Side-chain changes in a minibinder for a Leptospira Maf-like protein

The target was a Maf-like protein from Leptospira.

Target sequence: MEYLKRICLSKLGTRSKDEFLISCDTIVVQENSILQKPKNFLEAVEMLERLSGKTHKVASGLGIYYKGLERFAFEFSQVHFRSWNHKQIREYVEKYSPFDKAGSYGVQDKEGPVRSFDGSYTNILGFPIRTFFQYHEFWKKYLKGN

Starting binder sequence: MKYIYAIGKGGALVLRFTDNEEQRYALAAFFKDLEKQAEKAKVYMKDSTNKNFKEEIKIIKKVMKKYIL

Predicted complex (target, then binder):
């Protein structure tokens, strides 16, 4: 999880004390390995074949920065994949072009490889709303506009 | 000020805001889209519990109504 923290905090970049910043990054974890975005069609197919018919974890990290103070948290969910053959996987990659997504899939893809999940849909989608709300005492004064 | 809107596009997102009212409306639009995605998924992801979706949809609405708008 230190990897996810570094990515989320690095995305905040240079910060001024007057900015309110929210950063979020999502990783796909299978058997202690982090699956990145695929570089091409072939790599996307290979990733989806490794995930097919199995369960993996999705973690979204959340960084919040306000007036020199920062908070980081993360949340896991489990994703259960359909058992797809090579042809079904190729058809999905051709149709949805999931090259900008960790693990080569998007949970929002209606005809996608996700059968079901345990945990948080918004976490798997890419913004952990439960974790964000958990810190509302930290950020609430800034958002209401004074 | 730069927005990176990335729901479902690789999991990376950075939101930068000032106290500008227009920036708060942009954040509300982000959460409205998140709500729409959760509502759609609730309809077609029958193998997952409706409790998960209902709770998250409530939180999204609360954040927008109480803290942003």
């Amino acid at each position: 999880m230190e990897y996810l923290k570094r990515i989320c905090l690095s995305k905040l970049g240079t910060r001024s004390k007057d900015e309110f910043l929210i950063s979020c990054d999502t990783i796909v974890v299978q058997e202690n390995s982090i699956l990145q975005k695929p570089k091409n069609f072939l790599e996307a197919v290979e990733m989806l074949e490794r995930l097919s018919g199995k369960t993996h974890k999705v973690a979204s990290g959340l960084g919040i920065y306000y007036k020199g103070l920062e908070r980081f948290a993360f949340e896991f969910s489990q994703v259960h994949f359909r058992s797809w053959n090579h042809k079904q996987i190729r058809e999905y990659v051709e149709k949805y072009s999931p090259f900008d997504k960790a693990g080569s899939y998007g949970v929002q893809d209606k005809e996608g490889p996700v059968r079901s999940f345990d945990g948080s849909y918004t976490n798997i989608l890419g913004f952990p709303i439960r974790t964000f709300f958990q810190y509302h005492e930290f950020w609430k004064k800034y958002l209401k506009g004074n | 000020m730069k927005y990176i809107y990335a729901i479902g596009k690789g999991g990376a997102l950075v939101l930068r805001f000032t106290d500008n009212e227009e920036q708060r409306y942009a954040l509300a639009a982000f959460f409205k889209d998140l709500e729409k995605q959760a509502e759609k998924a609730k309809v077609y992801m029958k193998d997952s519990t409706n409790k998960n979706f209902k709770e998250e949809i409530k939180i999204i609405k609360k954040v927008m109504k109480k803290y942003i708008l």

All structures and binding outcomes described here were predicted by computation rather than measured.

The first candidate carried D19Y/E56T/I59V. Binder D19 had no lasting contact, but in the second helix E56 hydrogen-bonded to target S120 and T122 and paired with R130, while I59 lay against I129, R130 and F133. With these mutations in place, the binder was predicted to fall far below its parent, the starting design, which was retained. No reliable pose emerged. Threonine, short and uncharged, probably could not replace the salt bridge.

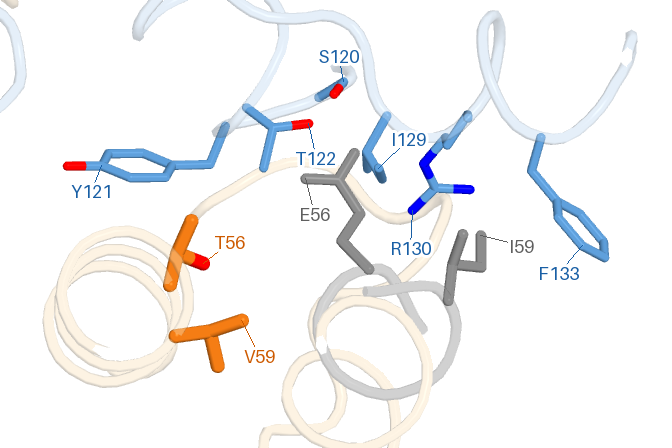
E56T/I59V laid onto the parent's pose near target S120, T122, R130 and F133, with old side chains gray, new ones orange and target residues blue. Dashes in these pictures mark polar contacts in a single prediction; only those that persist from model to model count as bonds in the text.

Next came G10R/R24Y/N52S/Y67D. Binder G10 made a backbone hydrogen bond to target D100, R24 grazed L143, N52 bonded to G119 and R130, and Y67 rested on W139 and K140. The prediction amounted to a large setback. R10 found new backbone partners and S52 kept similar bonds, but Y24 had no steady contact and D67 left W139. Lost aromatic packing and a bulky residue in the binder's strand may both have contributed.

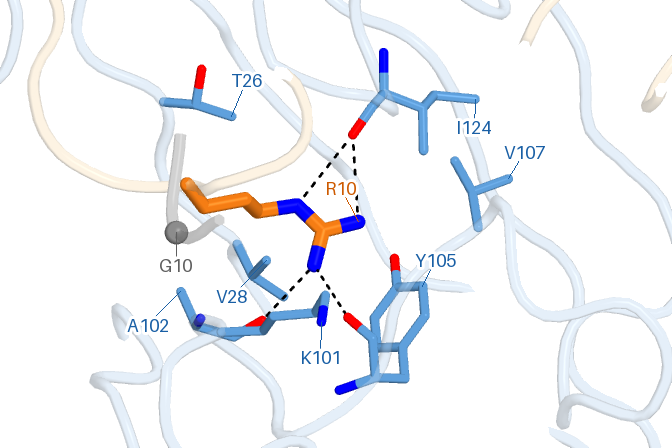
G10R among target T26, A102, Y105 and I124.

In R16Y/F31Y/A38S, the binder's original arginine bonded to the target backbone at L12 and T14 and paired with E19, the phenylalanine touched F127, I129 and F132, and the alanine brushed Y121. Judged against the parent, the predicted hold was far looser. The pose was uncertain, but removing a salt bridge and pushing a hydroxyl into a nonpolar patch were plausible costs.

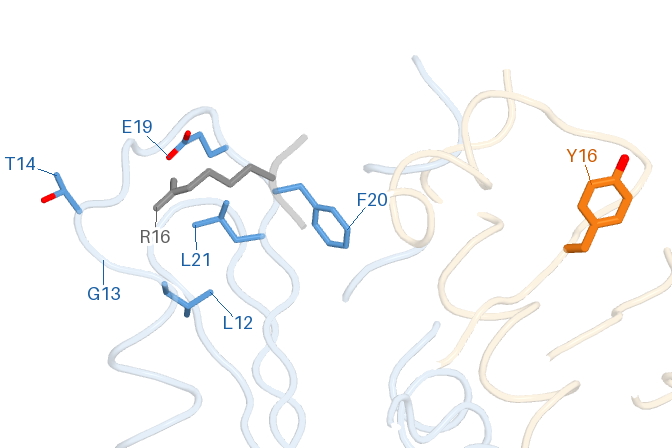
R16Y laid onto the parent's pose beside target L12, T14 and E19.

K9Q/G11N/A12S/E56D altered the start of the binder's strand, where K9 and G11 made only glancing contacts and A12 touched target K11, along with the acid facing R130. The binder now appeared in the models to outbind the parent, and replaced it. Q9 settled against target V28, A102 and Y105, N11 bonded to T26, K37 and D100, and S12 to K11 and D25. D56 preserved the salt bridge. The small polar side chains seemed to suit a site rich in hydrogen-bond partners, though none was tested alone.

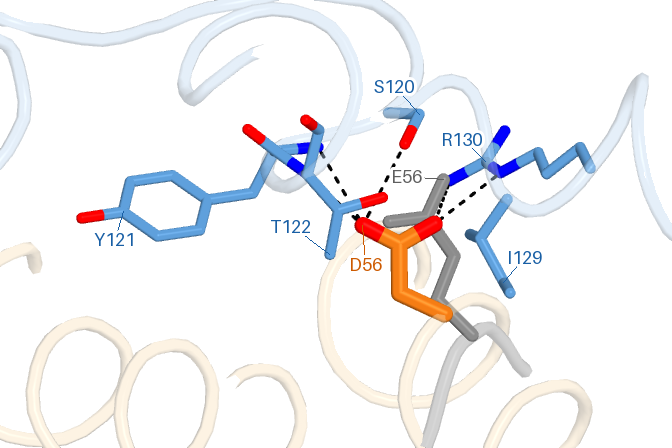
E56D beside target S120, T122 and R130.

L13A/R24Y/L34F/D56E followed. Binder L13 and L34 both touched target F127, R24 bonded to the L143 backbone, and D56 paired with R130. In sum, the predicted change was neutral, and the parent stayed. A13 kept its backbone bond but lost its packing, whereas F34 spread over target T122, L125, F127 and I129 and Y24 met L143. Gains and losses may have cancelled, and either acid at binder position 56 reached R130.

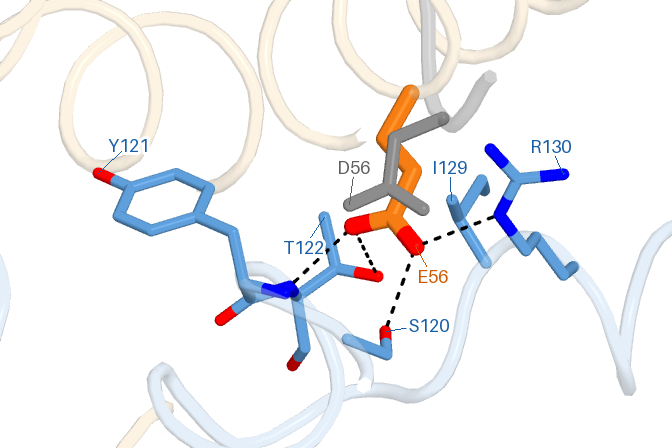
D56E beside target S120, T122 and R130.

V14S/R16Y/L34Y replaced binder residues touching target K11, E19 and F127, respectively. Relative to the parent, the modelled grip was looser. Y34 packed broadly, but neither S14 nor Y16 held a steady contact, and binder Q9 lost its backbone pairing with target A102. The strand had probably lost too many anchors.

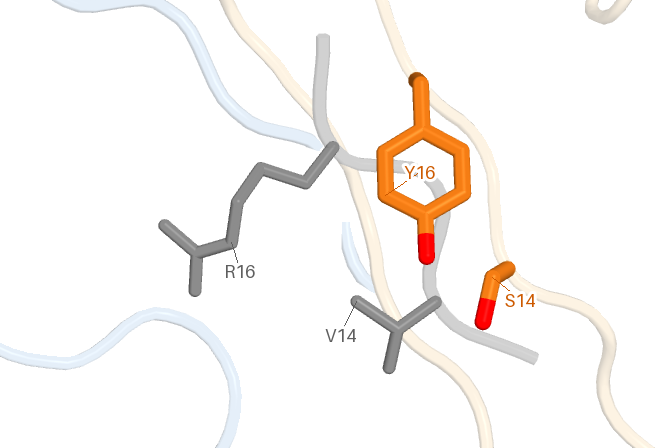
R16Y and V14S, with the old binder laid onto the new pose and no target residue close enough to draw.

In I7V/V14L/Y67T, binder I7 had skimmed target L125, V14 had touched K11, and Y67 had engaged H136, W139, K140 and K144. With these in place, predicted binding about matched that of the parent, which was kept. V7 packed against target L125, L14 shifted to S23, and T67 retained only W139. The tyrosine's wider contacts were apparently dispensable or offset.

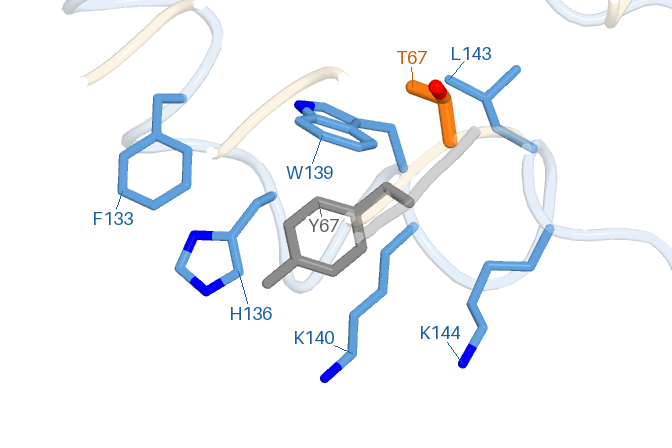
Y67T near target H136, W139, K140 and K144.

V14N/N20K/N52E changed the binder valine on target K11, an asparagine without a steady partner, and another bonded to R130. The computed result was an improvement, and this candidate became the parent. N14 hydrogen-bonded to target S23, K20 reached the Y142 backbone, and E52 formed a salt bridge with R130 despite the nearby negative charge of D118. Each added a polar interaction, so the gain may have been shared.

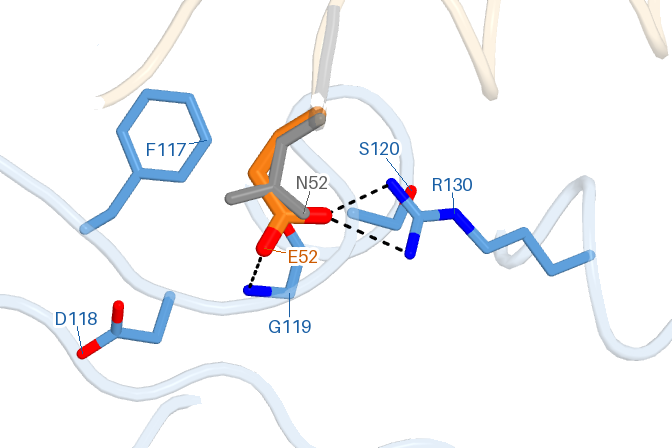
N52E among target F117, D118, G119 and R130.

N14D/R16L/F31N acted on the binder's bond to target S23, its salt bridge with E19 and its packing on F127, I129 and F132. Compared with the parent, the expected hold was weaker. D14 kept S23 and added a salt bridge with target K11, but L16 offered only packing and N31 scarcely reached I129. One new ion pair seemingly could not repay the loss of two anchors.

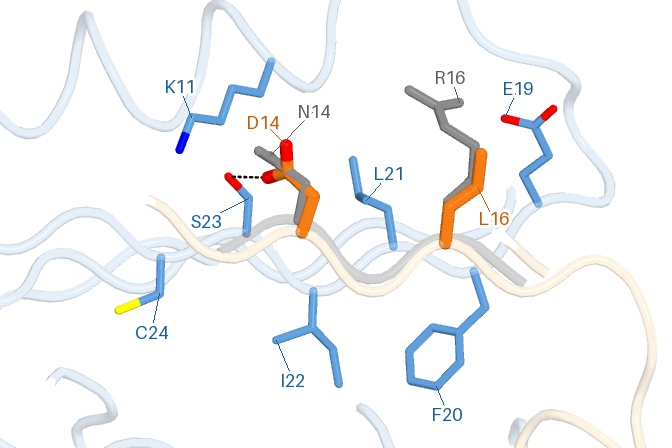
R16L and N14D near target K11, E19, L21 and S23.

Q23F/Q37V/V63I concerned both binder helices. Q23 had bonded to the target's Y142 backbone and touched L143, Q37 lay on L125, and V63 on W139. So mutated, the binder was predicted to outbind the parent and took its place. F23 nestled among target F20, I22, Y142 and L143, V37 stayed on L125, and I63 reached I129, F132 and F133 as well as W139. Fuller coverage of these nonpolar surfaces was the likely reason.

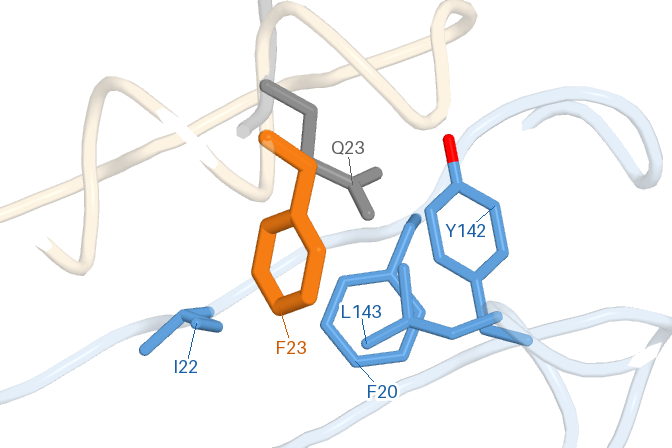
Q23F against target F20, I22, Y142 and L143.

G10Y/S12G/L13F/F31M came next. Binder G10 and L13 paired with the target backbone at T26 and C24, S12 bonded to K11 and D25, and L13 and F31 shared F127. The predicted verdict was a setback. Y10 gained packing but lost its backbone bond, G12 gave up the serine's bonds, and M31 touched only I129. Although F13 still packed, the strand's hydrogen bonding had thinned, which probably mattered more.

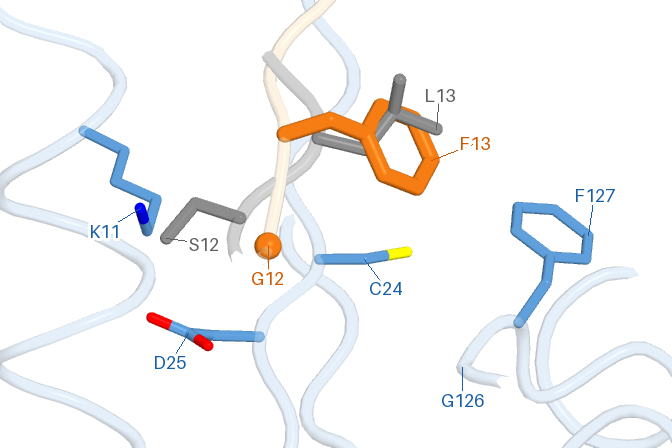
L13F and S12G near target K11, C24, D25 and F127.

R16F/K46H/E52N/I63V replaced the binder's partners for target E19, R115, R130 and the patch around W139. Against the parent, the computed hold was looser. F16 found no steady partner, H46 moved to target S116, N52 lacked the salt bridge, and V63 no longer reached I129. The removal of two ion pairs offered a likely explanation.

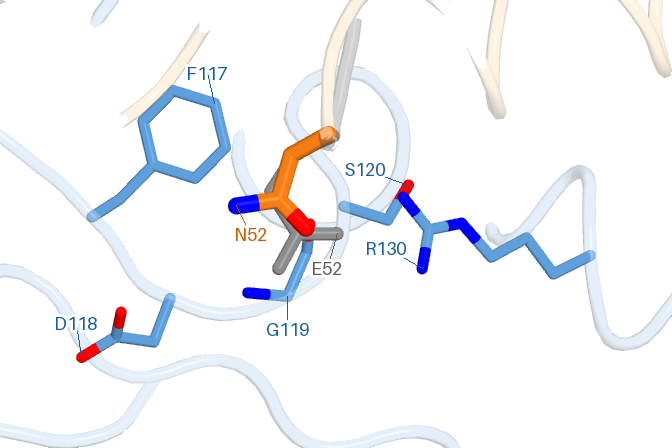
E52N near target D118, G119 and R130.

In I7N/Y44R/D47F, binder I7 had packed on target L125 and G126, Y44 had met Q108 and K110, and D47 had no stable contact. With this set, the binder appeared in prediction to underperform the parent by a wide margin. N7 only grazed L125, R44 kept the tyrosine's partners, and F47 found none. Lost nonpolar packing and an arginine beside a target lysine may have hurt, but the contacts did not explain so large a drop.

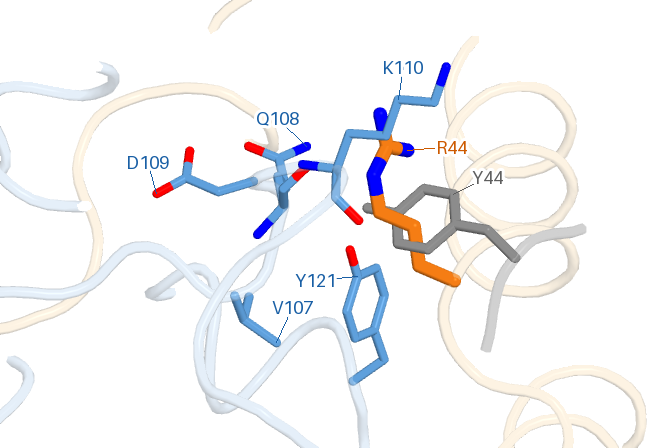
Y44R beside target Q108 and K110.

I7N/T18S/Y44R repeated two of those mutations and changed binder T18, which touched target E19. The outcome was again a predicted setback, though a smaller one. N7 had no steady contact, S18 barely reached E19, and R44 bonded to target V107 and Y121 while remaining against K110. Its new bonds apparently did not make up for the lost packing.

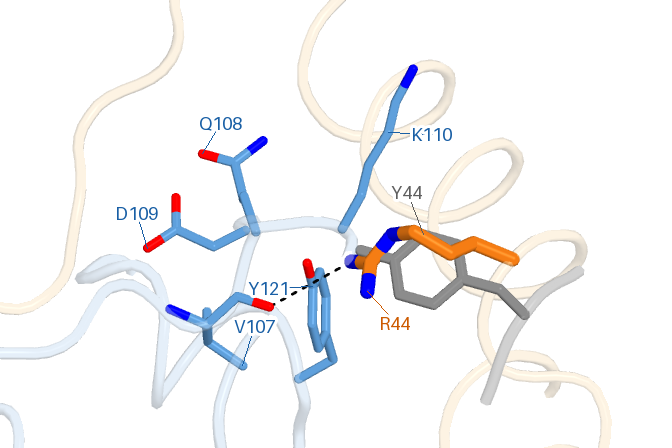
Y44R among target V107, K110 and Y121.

I7N/F30Y/E35I changed the same binder isoleucine, the phenylalanine on target F127, and a glutamate with no lasting partner. Beside the parent's, the modelled hold was weaker. Y30 stayed on F127 and I35 made no steady contact, while N7 again failed to pack on L125. Since valine had been tolerated there, binder position 7 seemed to need a nonpolar side chain.

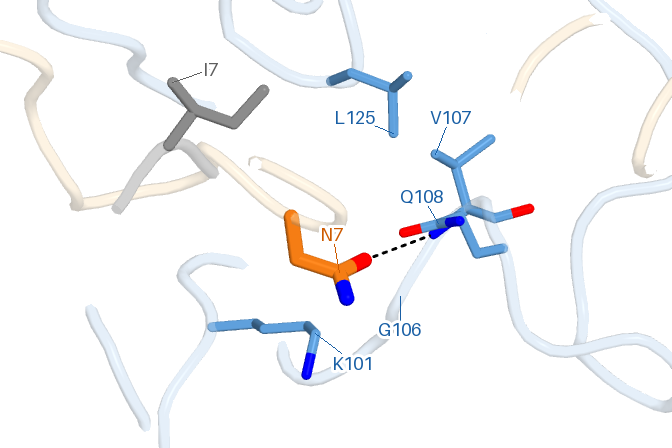
I7N near target K101, Q108 and L125, with the old binder laid onto the new pose.

L13F/F31W/K62Y enlarged two binder residues on target F127 and replaced the lysine lying on F133. With these in place, predicted binding fell below the parent's. F13 and Y62 kept their predecessors' partners, but W31 lost F127, and binder L15 came off target I22. Two larger rings may have crowded the same patch.

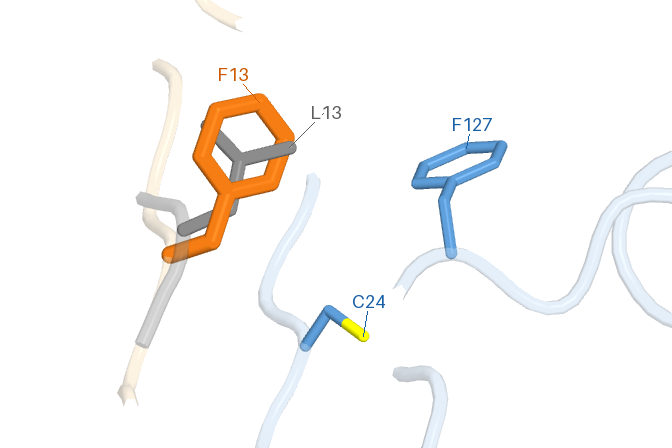
L13F beside target C24 and F127.

Q9E/F31I/I60V involved the binder glutamine seated on target V28, A102 and Y105, the phenylalanine spanning F127, I129 and F132, and an isoleucine on I129. The prediction was a large setback. E9 left the glutamine's site and lay near the like charge of target D100, I31 merely brushed F133, and V60 still packed. Charge repulsion and the missing ring probably both counted.

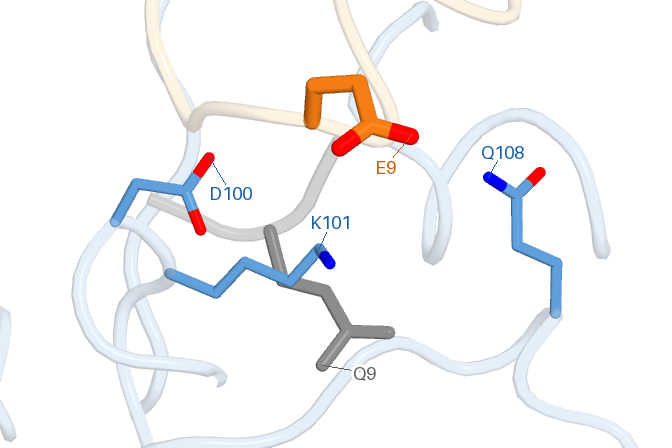
Q9E near target D100, K101 and Q108, with the old binder laid onto the new pose.

Q9D/F30L/I60L changed that glutamine again, with binder residues packed on target F127 and I129. Judged against the parent, the predicted grip was looser. Both leucines kept those contacts. D9 formed a salt bridge with target K37 but abandoned A102 and Y105, while binder G10 lost its bond to T26 and N11 its bond to K37. The acid seemed to pull the start of the strand out of place.

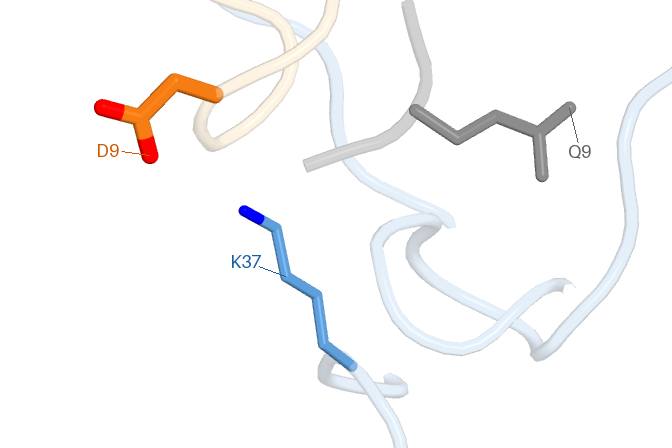
D9 of the Q9D variant beside target K37, with the old binder laid onto the new pose.

Q9E/F30R/S48N replaced binder Q9, in its site by target A102, along with F30 on F127 and S48, which grazed S116. The mutated binder was expected to underperform the parent. E9 moved to target Q36, R30 hardly touched F127, and N48 had no steady contact. As with the other acids at binder position 9, the G10 backbone bond disappeared, suggesting the same displacement.

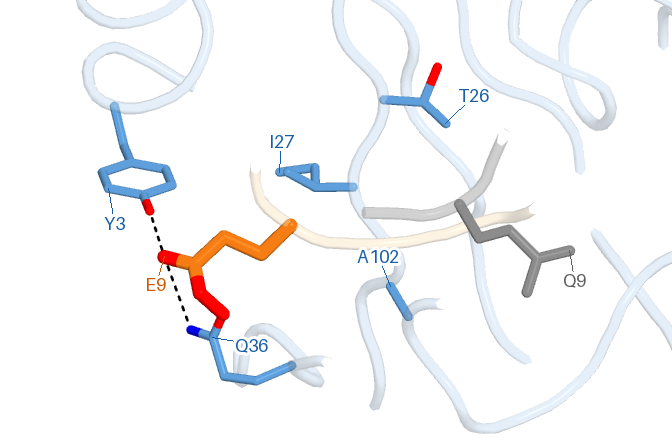
Q9E near target T26, Q36 and A102, with the old binder laid onto the new pose.

The best design overall was therefore the Q23F/Q37V/V63I candidate, which also inherited K9Q/G11N/A12S/E56D and V14N/N20K/N52E. It was predicted to bind far better than the starting design, with a confidently modelled interface.

Final binder sequence: MKYIYAIGQGNSLNLRFTDKEEFRYALAAFFKDLEKVAEKAKVYMKDSTNKEFKEDIKIIKKIMKKYIL

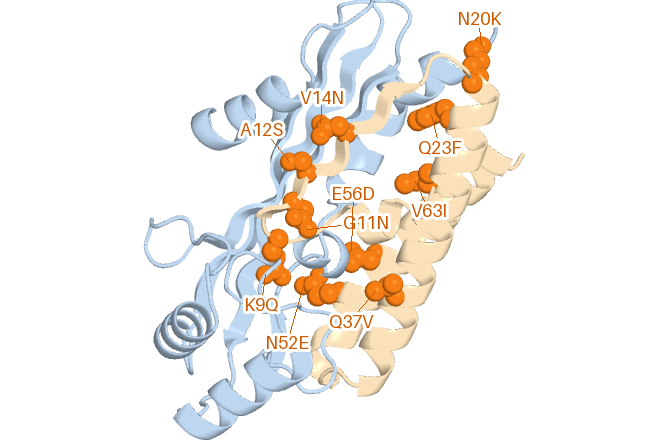
The final complex, with the target pale blue, the binder pale orange and side chains that differ from the start as orange spheres.

The predictions favored a binder strand paired with the target backbone from F20 to T26. It was best served by neutral glutamine at binder position 9, glycine at 10, small polar residues at 11, 12 and 14, and arginine at 16 facing target E19. The helices did best with phenylalanine at 23 and 31 and isoleucine at 63, covering the target's nonpolar surface around F20, F127, I129, F132, W139 and L143, and with acids at 52 and 56 paired with target R130. Binder position 7 preferred a nonpolar residue against target L125.

Because mutations always came in groups, these preferences remained inferences. The predictions disfavored candidates with asparagine at binder position 7, an acid at 9, bulk at 10, phenylalanine at 13, arginine at 44, or any tested replacement of R16 or F31.